The target is large ribosomal subunit protein uL14 from Thermus thermophilus: MIQPQTYLEVADNTGARKIMCIRVLKGSNAKYATVGDVIVASVKEAIPRGAVKEGDVVKAVVVRTKKEVKRPDGSAIRFDDNAAVIINNQLEPRGTRVFGPVARELREKGFMKIVSLAPEVL

The starting binder is a nanobody, numbered sequentially along its chain rather than by an antibody scheme: QVQLQESGGGLVQAGGSLRLSCAASERIDSLLLMGWYRQAPGKEREFVATIFDDGITNYADSVKGRFTISRDNAKNTVYLQMNSLKPEDTAVYYCAAIRLRGWDLSQYWGQGTQVTVSS

Co-folded model of the target and the binder:
Amino acid sequence: MIQPQTYLEVADNTGARKIMCIRVLKGSNAKYATVGDVIVASVKEAIPRGAVKEGDVVKAVVVRTKKEVKRPDGSAIRFDDNAAVIINNQLEPRGTRVFGPVARELREKGFMKIVSLAPEVL
Amino acid sequence: QVQLQESGGGLVQAGGSLRLSCAASERIDSLLLMGWYRQAPGKEREFVATIFDDGITNYADSVKGRFTISRDNAKNTVYLQMNSLKPEDTAVYYCAAIRLRGWDLSQYWGQGTQVTVSS
């Protein structure tokens, strides 16, 4: 489950490696983010790149969670890590590549560019 | 628009102390976080310390144990107490604030204050 203080892998080529969730951008009383939800996060590890550095505060969309995601048809999925893709204010990826699978819920929530860049959509 | 004004920079000998202040134009208890970053000539901007709206603090490894971030909501001011200063701490120190209103994430910067640590 994704909440403030949760660390996530960064699944893009922005140069950020790890981020820490600061806030979940979800409706009233939401405590946790899941796949397709947007968070505000602090960059905790980064390689030197122009736009994203350690200590930066960014928006990111959750693309994978370790916690099970239940679907309307009764099926469920979970991933081996918690991961996110860094996005701009227009909800577009700031990088040009997405690493690893992304949950298909991102398509339903309108993150079509991220889905198109992902090697797998589960 | 959040306006930030730093003060308290200056020249100090190694081993000395300085306290930086950052006054904000709106209430700091309505901001998601405030913090300090620094940039030495010819280097990239470096994270120093942040304080969140719930009072949690974070520090860069290079300053842990020597620097302390704090806030005074009544004065709308965030402080950086810098002890045991080293020449490597020489930089322009910037105050930053993050405001989150709904989906709107906005970042604001001060103009910076010079800290110079002589050997």

The site lies mostly on the target's strands, where Met20, Ile22, Val40 and Val57 form a hydrophobic patch bordered by Arg23, Lys44, Asp56 and Lys59. The nanobody's CDR loops reach over this patch, while its framework meets the target around Gly55. Structures and outcomes alike are computed rather than measured, each effect coming from a comparison of predicted interfaces. Every variant makes swaps in the baseline, the best binder so far.

The first variant combines D53Y in CDR2 with W103I in CDR3. Asp53 forms a salt bridge with target Arg23, and Trp103 lies against target Val38 and Leu91, with a backbone hydrogen bond to Lys59. Predicted stability is about the same, so the baseline stays. Tyr53 rests on target Ile22 and Arg23, while Ile103 meets target Leu25 and keeps the backbone bond. The new packing may offset what is lost.

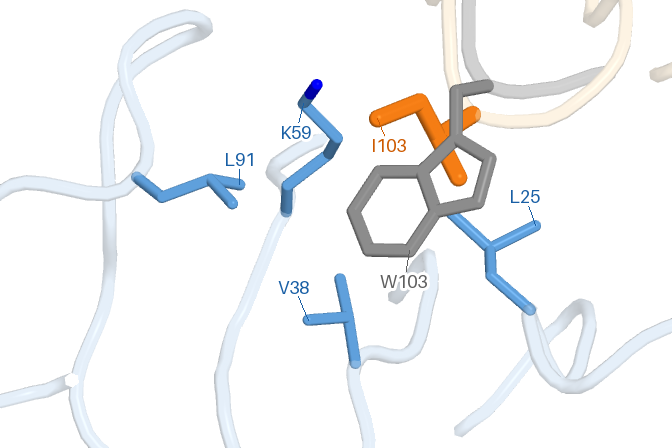
W103I is shown with the old side chain gray, the new one orange, and target Leu25, Val38, Lys59 and Leu91 blue. The close-ups each come from a single predicted structure, whose polar contacts are dashed; the text follows the consensus of the predictions, so the two can differ.

Next, L32V shortens a CDR1 residue touching target Ile22, and D53S replaces the acidic partner of target Arg23. The pair is predicted to destabilize the complex. Val32 only grazes target Ile22 and Arg23, and Ser53 hydrogen-bonds to that arginine. Shorter reach, lost charge or both could be responsible.

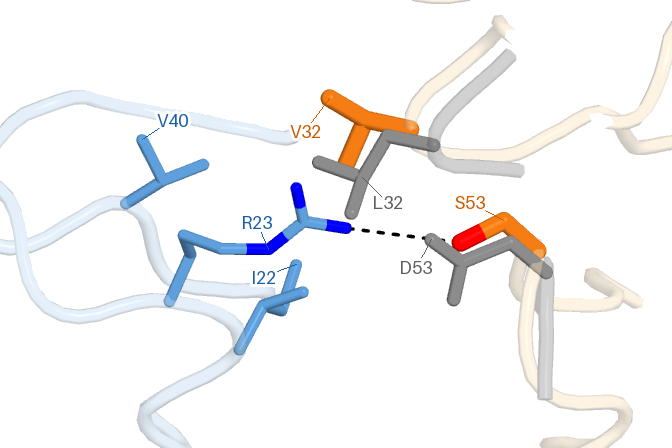
L32V and D53S appear beside target Ile22, Arg23 and Val40.

N58F changes a CDR2 residue that only brushes target Met20 and Lys44, while W103Q removes the ring lying on target Val38 and Leu91. The predicted complex is about as stable as before, and neither swap is kept. Phe58 contacts target Gln5 and Met20, and Gln103 retains only the backbone bond. Binder Leu100 and Leu105 lose some packing, so gains and losses may cancel.

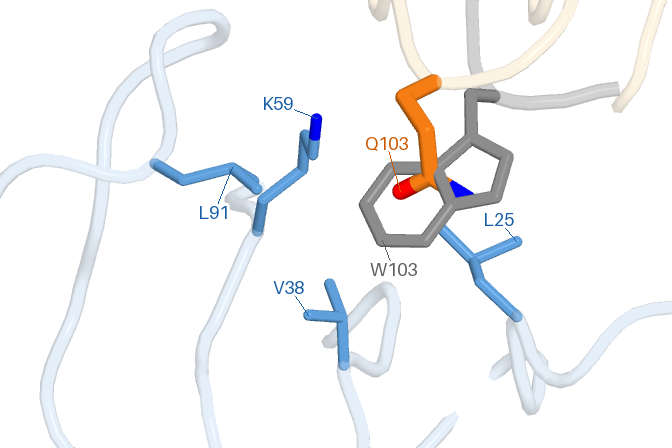
W103Q is drawn with target Leu25, Val38, Lys59 and Leu91.

N58E and W103E put acids at the same positions, replacing the asparagine near target Lys44 and the tryptophan on target Val38 and Leu91. This variant is predicted to stabilize the complex and becomes the baseline. Glu58 forms a salt bridge with target Lys44, while Glu103 touches target Leu25 and keeps the backbone bond to Lys59. The new charge pair is a plausible reason, though neither swap is tested alone.

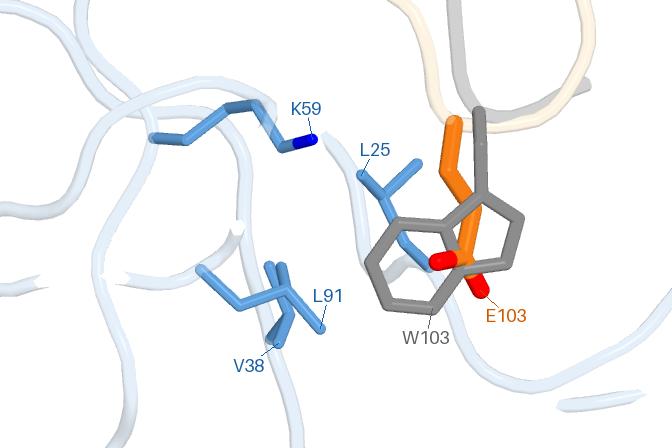
W103E is shown among target Leu25, Val38, Lys59 and Leu91.

In CDR3, I98L alters the residue on target Val57, and L100T the one now against target Arg23, Leu25 and Val40. Strong destabilization is predicted. The binder cannot be placed reliably, so there are no new contacts to interpret. A smaller, more polar threonine may cover the patch poorly, but the altered branching at binder position 98 could also matter.

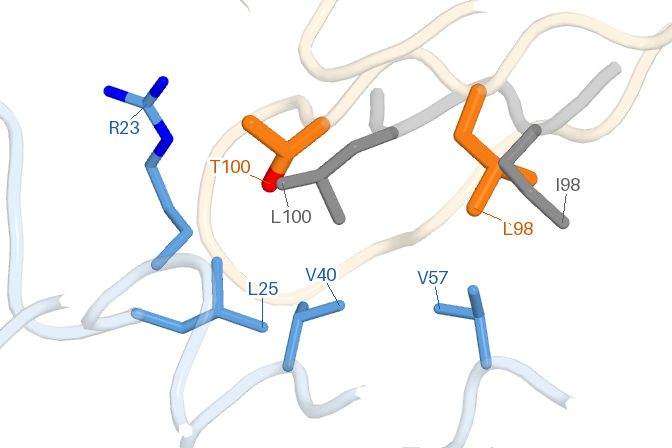
I98L and L100T appear with target Arg23, Leu25, Val40 and Val57.

L32V returns alongside the reversion E58N. In this baseline, Leu32 touches target Arg23 and Glu58 pairs with target Lys44. The swaps are predicted to destabilize the complex greatly, again leaving no dependable pose. Losing the salt bridge is a likely cost, although it cannot be separated from shortening Leu32.

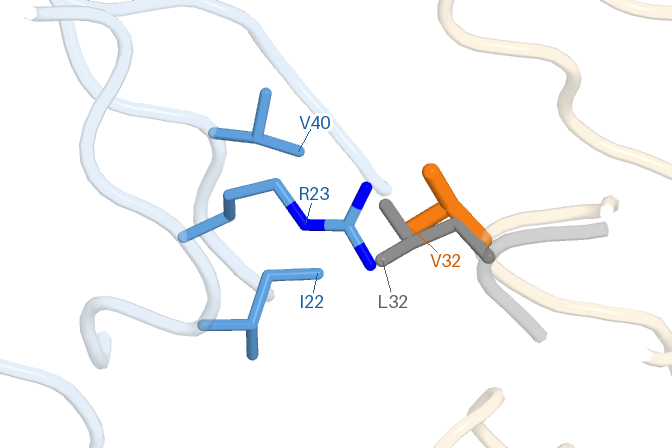
L32V is drawn near target Ile22, Arg23 and Val40.

F52H changes the CDR2 ring on target Ile22, and I98F replaces the isoleucine on target Val57. Together they are predicted to stabilize the complex strongly, and both enter the baseline. His52 and Phe98 keep those same partners. Elsewhere, binder Ile56 reaches target Gln5, and binder Glu58 adds packing against target Met20 and a hydrogen bond to Ser42. The pair may let CDR2 settle more closely onto the strands.

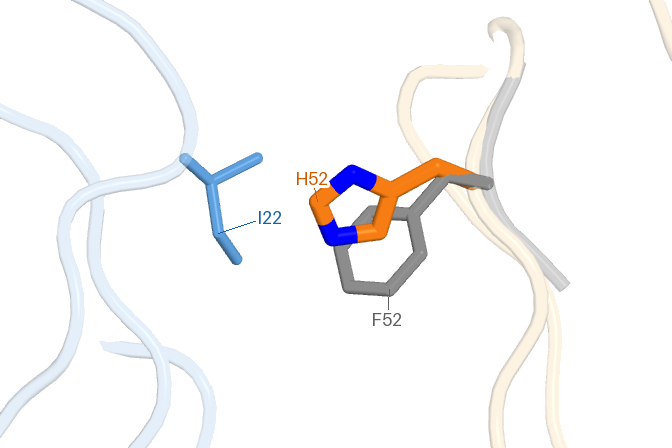
F52H is shown next to target Ile22.

I56F enlarges the CDR2 residue touching target Gln5, and R99E reverses a CDR3 charge that has no consistent target partner. A slight stabilization is predicted, and both swaps are carried forward. Phe56 spans target Gln5 and Met20, Glu99 still makes no lasting contact, and binder Asp104 now meets target Asn89. An aromatic ring suits methionine and may explain the gain, though an indirect charge effect remains possible.

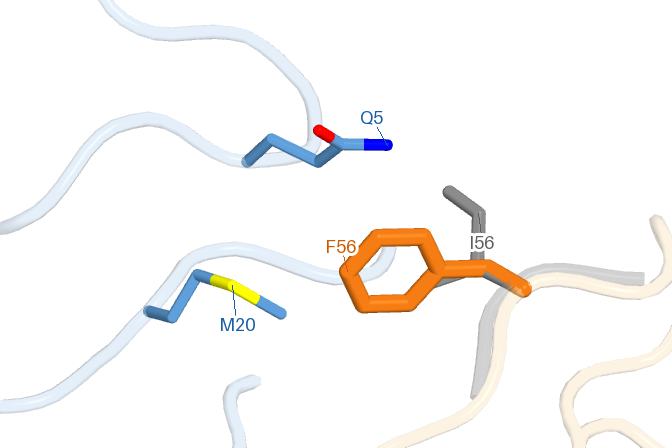
I56F appears with target Gln5 and Met20.

E103R and L105R bring arginines into CDR3. Glu103 contacts target Leu25 and Lys59, while Leu105 nestles among target Val40, Val57, Val58 and Lys59, with a backbone hydrogen bond to Asn89. The prediction is a severely destabilized complex, with no trustworthy placement of the binder. Arginine probably fits badly among the valines, and added positive charge may repel target Lys59.

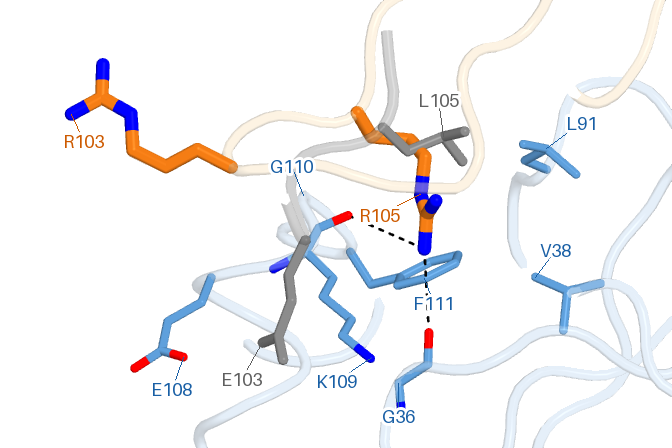
L105R and E103R are shown with the old binder laid onto the new pose, near target Val38, Leu91, Glu108 and Phe111.

Another variant pairs L32V with F56D. Leu32 now lies against target Ile22, Arg23 and Val40, and Phe56 against target Gln5 and Met20. These swaps are predicted to destabilize the complex sharply. Val32 keeps only target Ile22, Asp56 scarcely reaches target Gln5, and binder Glu58 loses its hydrogen bond to target Ser42. Reduced hydrophobic cover from both loops is the likely cause.

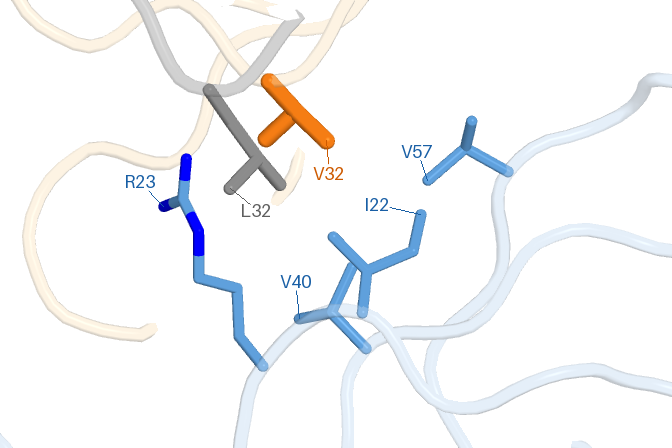
L32V is drawn with target Ile22, Arg23, Val40 and Val57.

H52Y and F56W enlarge the rings resting on target Ile22 and on target Gln5 and Met20, respectively. The complex is predicted to be destabilized. Tyr52 still meets target Ile22, but Trp56 finds no steady partner and binder Leu32 loses its packing. The larger rings may not fit this surface together.

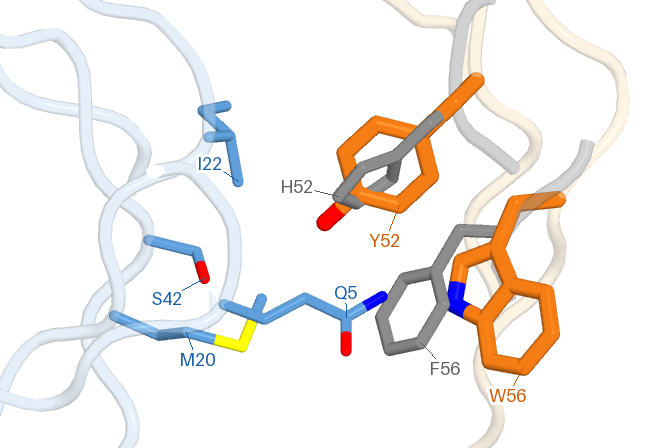
H52Y and F56W appear beside target Gln5, Met20, Ile22 and Ser42.

L31F changes a CDR1 residue with no regular target contact, while H52A removes the ring from target Ile22. Destabilization is predicted. Neither new residue engages the target consistently, and binder Leu33 and Tyr37 lose packing. Alanine probably leaves a gap that Phe31 does nothing to fill.

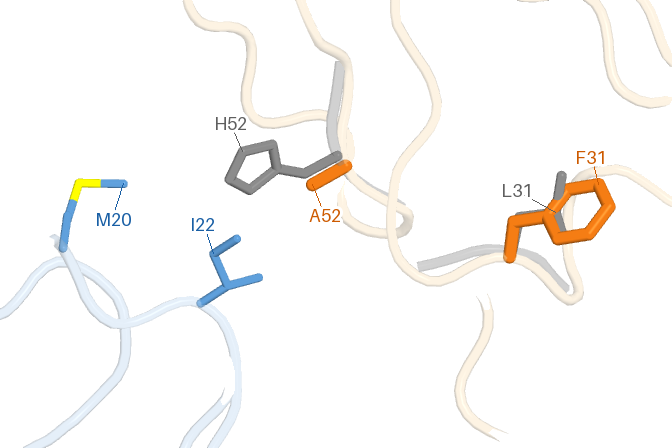
H52A and L31F are shown with target Met20 and Ile22.

F98I restores isoleucine over target Val57, and E103Y replaces the glutamate at target Leu25 and Lys59. This combination is predicted to destabilize the complex strongly. Ile98 still touches target Val57, and Tyr103 keeps the old contacts while adding a hydrogen bond to the backbone of target Leu25. These local contacts do not explain the result. Binder Leu32 and Leu33 lose some packing, so the swaps may disturb how CDR1 sits.

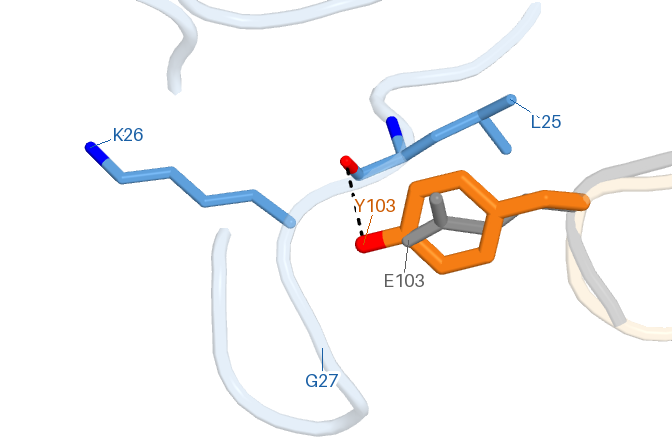
E103Y is drawn beside target Leu25, Lys26 and Gly27.

L32Y and F98W add bulk where Leu32 meets target Ile22, Arg23 and Val40 and where Phe98 meets target Val57. A large destabilization is predicted. Tyr32 retains only target Arg23, Trp98 stays on target Val57, and binder Leu33 and Tyr37 lose packing. The bigger side chains may hold their neighbours off the surface.

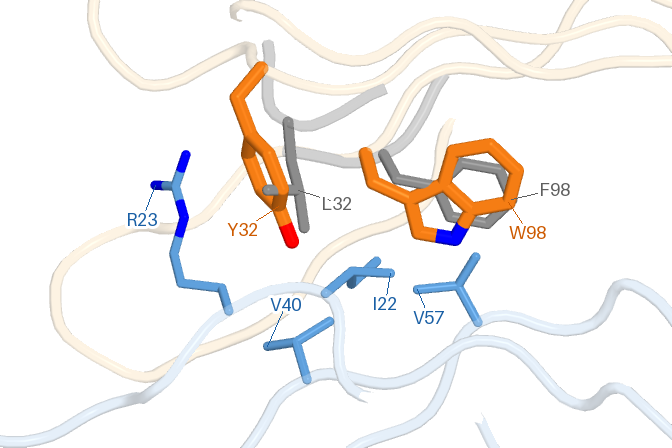
L32Y and F98W appear among target Ile22, Arg23, Val40 and Val57.

H52F and D53Y replace the histidine on target Ile22 and the aspartate paired with target Arg23. They are predicted to destabilize the complex greatly. Phe52 remains on target Ile22, but Tyr53 hardly reaches target Arg23, and CDR1 loses packing. Tyr53 packed well in the first variant, whereas here it seems to offer little in return for the salt bridge.

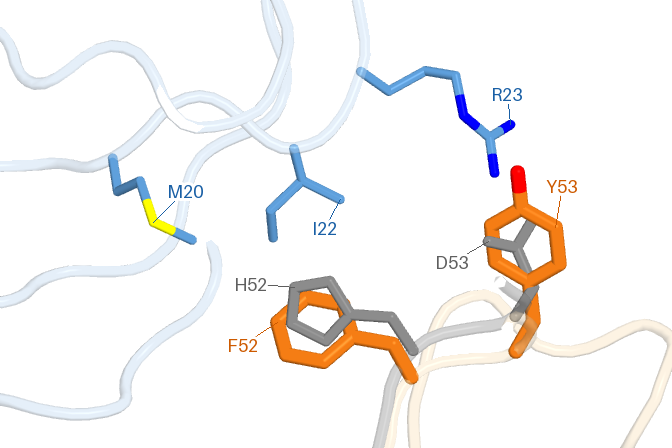
H52F and D53Y are shown near target Met20, Ile22 and Arg23.

H52F is also tried with L33A in CDR1. Both old residues touch target Ile22, and Leu33 also reaches target Val57. Predicted stability is essentially unchanged, and the baseline stands. Ala33 has no steady contact and binder Leu32 loses its packing, but Phe52 spans target Ile22 and Val57, and binder Glu44 gains a salt bridge with target Arg49. The phenyl ring may fill space that Leu33 vacates.

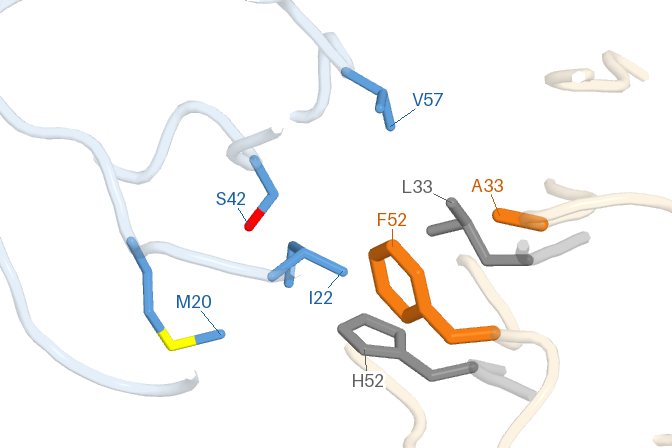
H52F and L33A are drawn with target Met20, Ile22, Ser42 and Val57.

The best design carries F52H, I56F, N58E, I98F, R99E and W103E, and is predicted to form a far more stable complex than the starting binder, with a confidently modelled interface: QVQLQESGGGLVQAGGSLRLSCAASERIDSLLLMGWYRQAPGKEREFVATIHDDGFTEYADSVKGRFTISRDNAKNTVYLQMNSLKPEDTAVYYCAAFELRGEDLSQYWGQGTQVTVSS

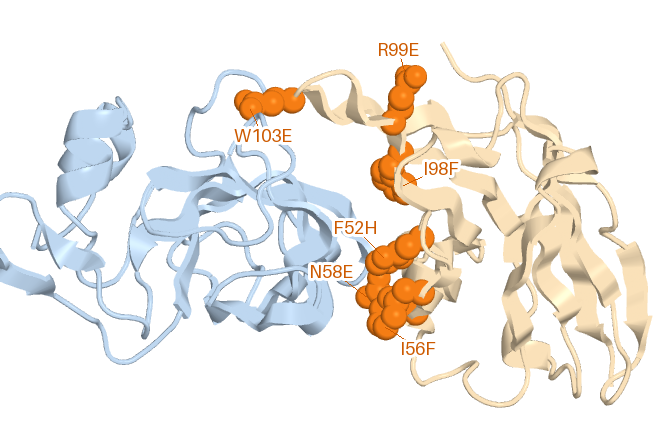
The whole final complex shows the target in pale blue and the binder in pale orange, with side chains that differ from the start as orange spheres.

The predictions favor a binder that covers the hydrophobic strands with closely fitted side chains and pairs acids with the basic residues around them. Because swaps always come in pairs, preferences at single positions are inferences. The favored core has binder Leu32, Leu33, Phe98, Leu100 and Leu105 over target Ile22, Leu25, Val40 and Val57, with binder Phe56 on target Gln5 and Met20. Binder position 52 suits a modest ring on target Ile22, either histidine or, alongside binder Ala33, phenylalanine.

At the rim, the favored pairings are binder Asp53 with target Arg23 and binder Glu58 with target Lys44 and Ser42. Framework Tyr37, Glu44, Arg45 and Phe47 contact the target from Lys53 to Asp56, though none is varied. Binder position 103 keeps its backbone bond to target Lys59 with several different side chains. The predictions argue against shrinking binder positions 32, 52, 56 or 100, crowding the core with tyrosine or tryptophan, and placing arginines together at binder positions 103 and 105.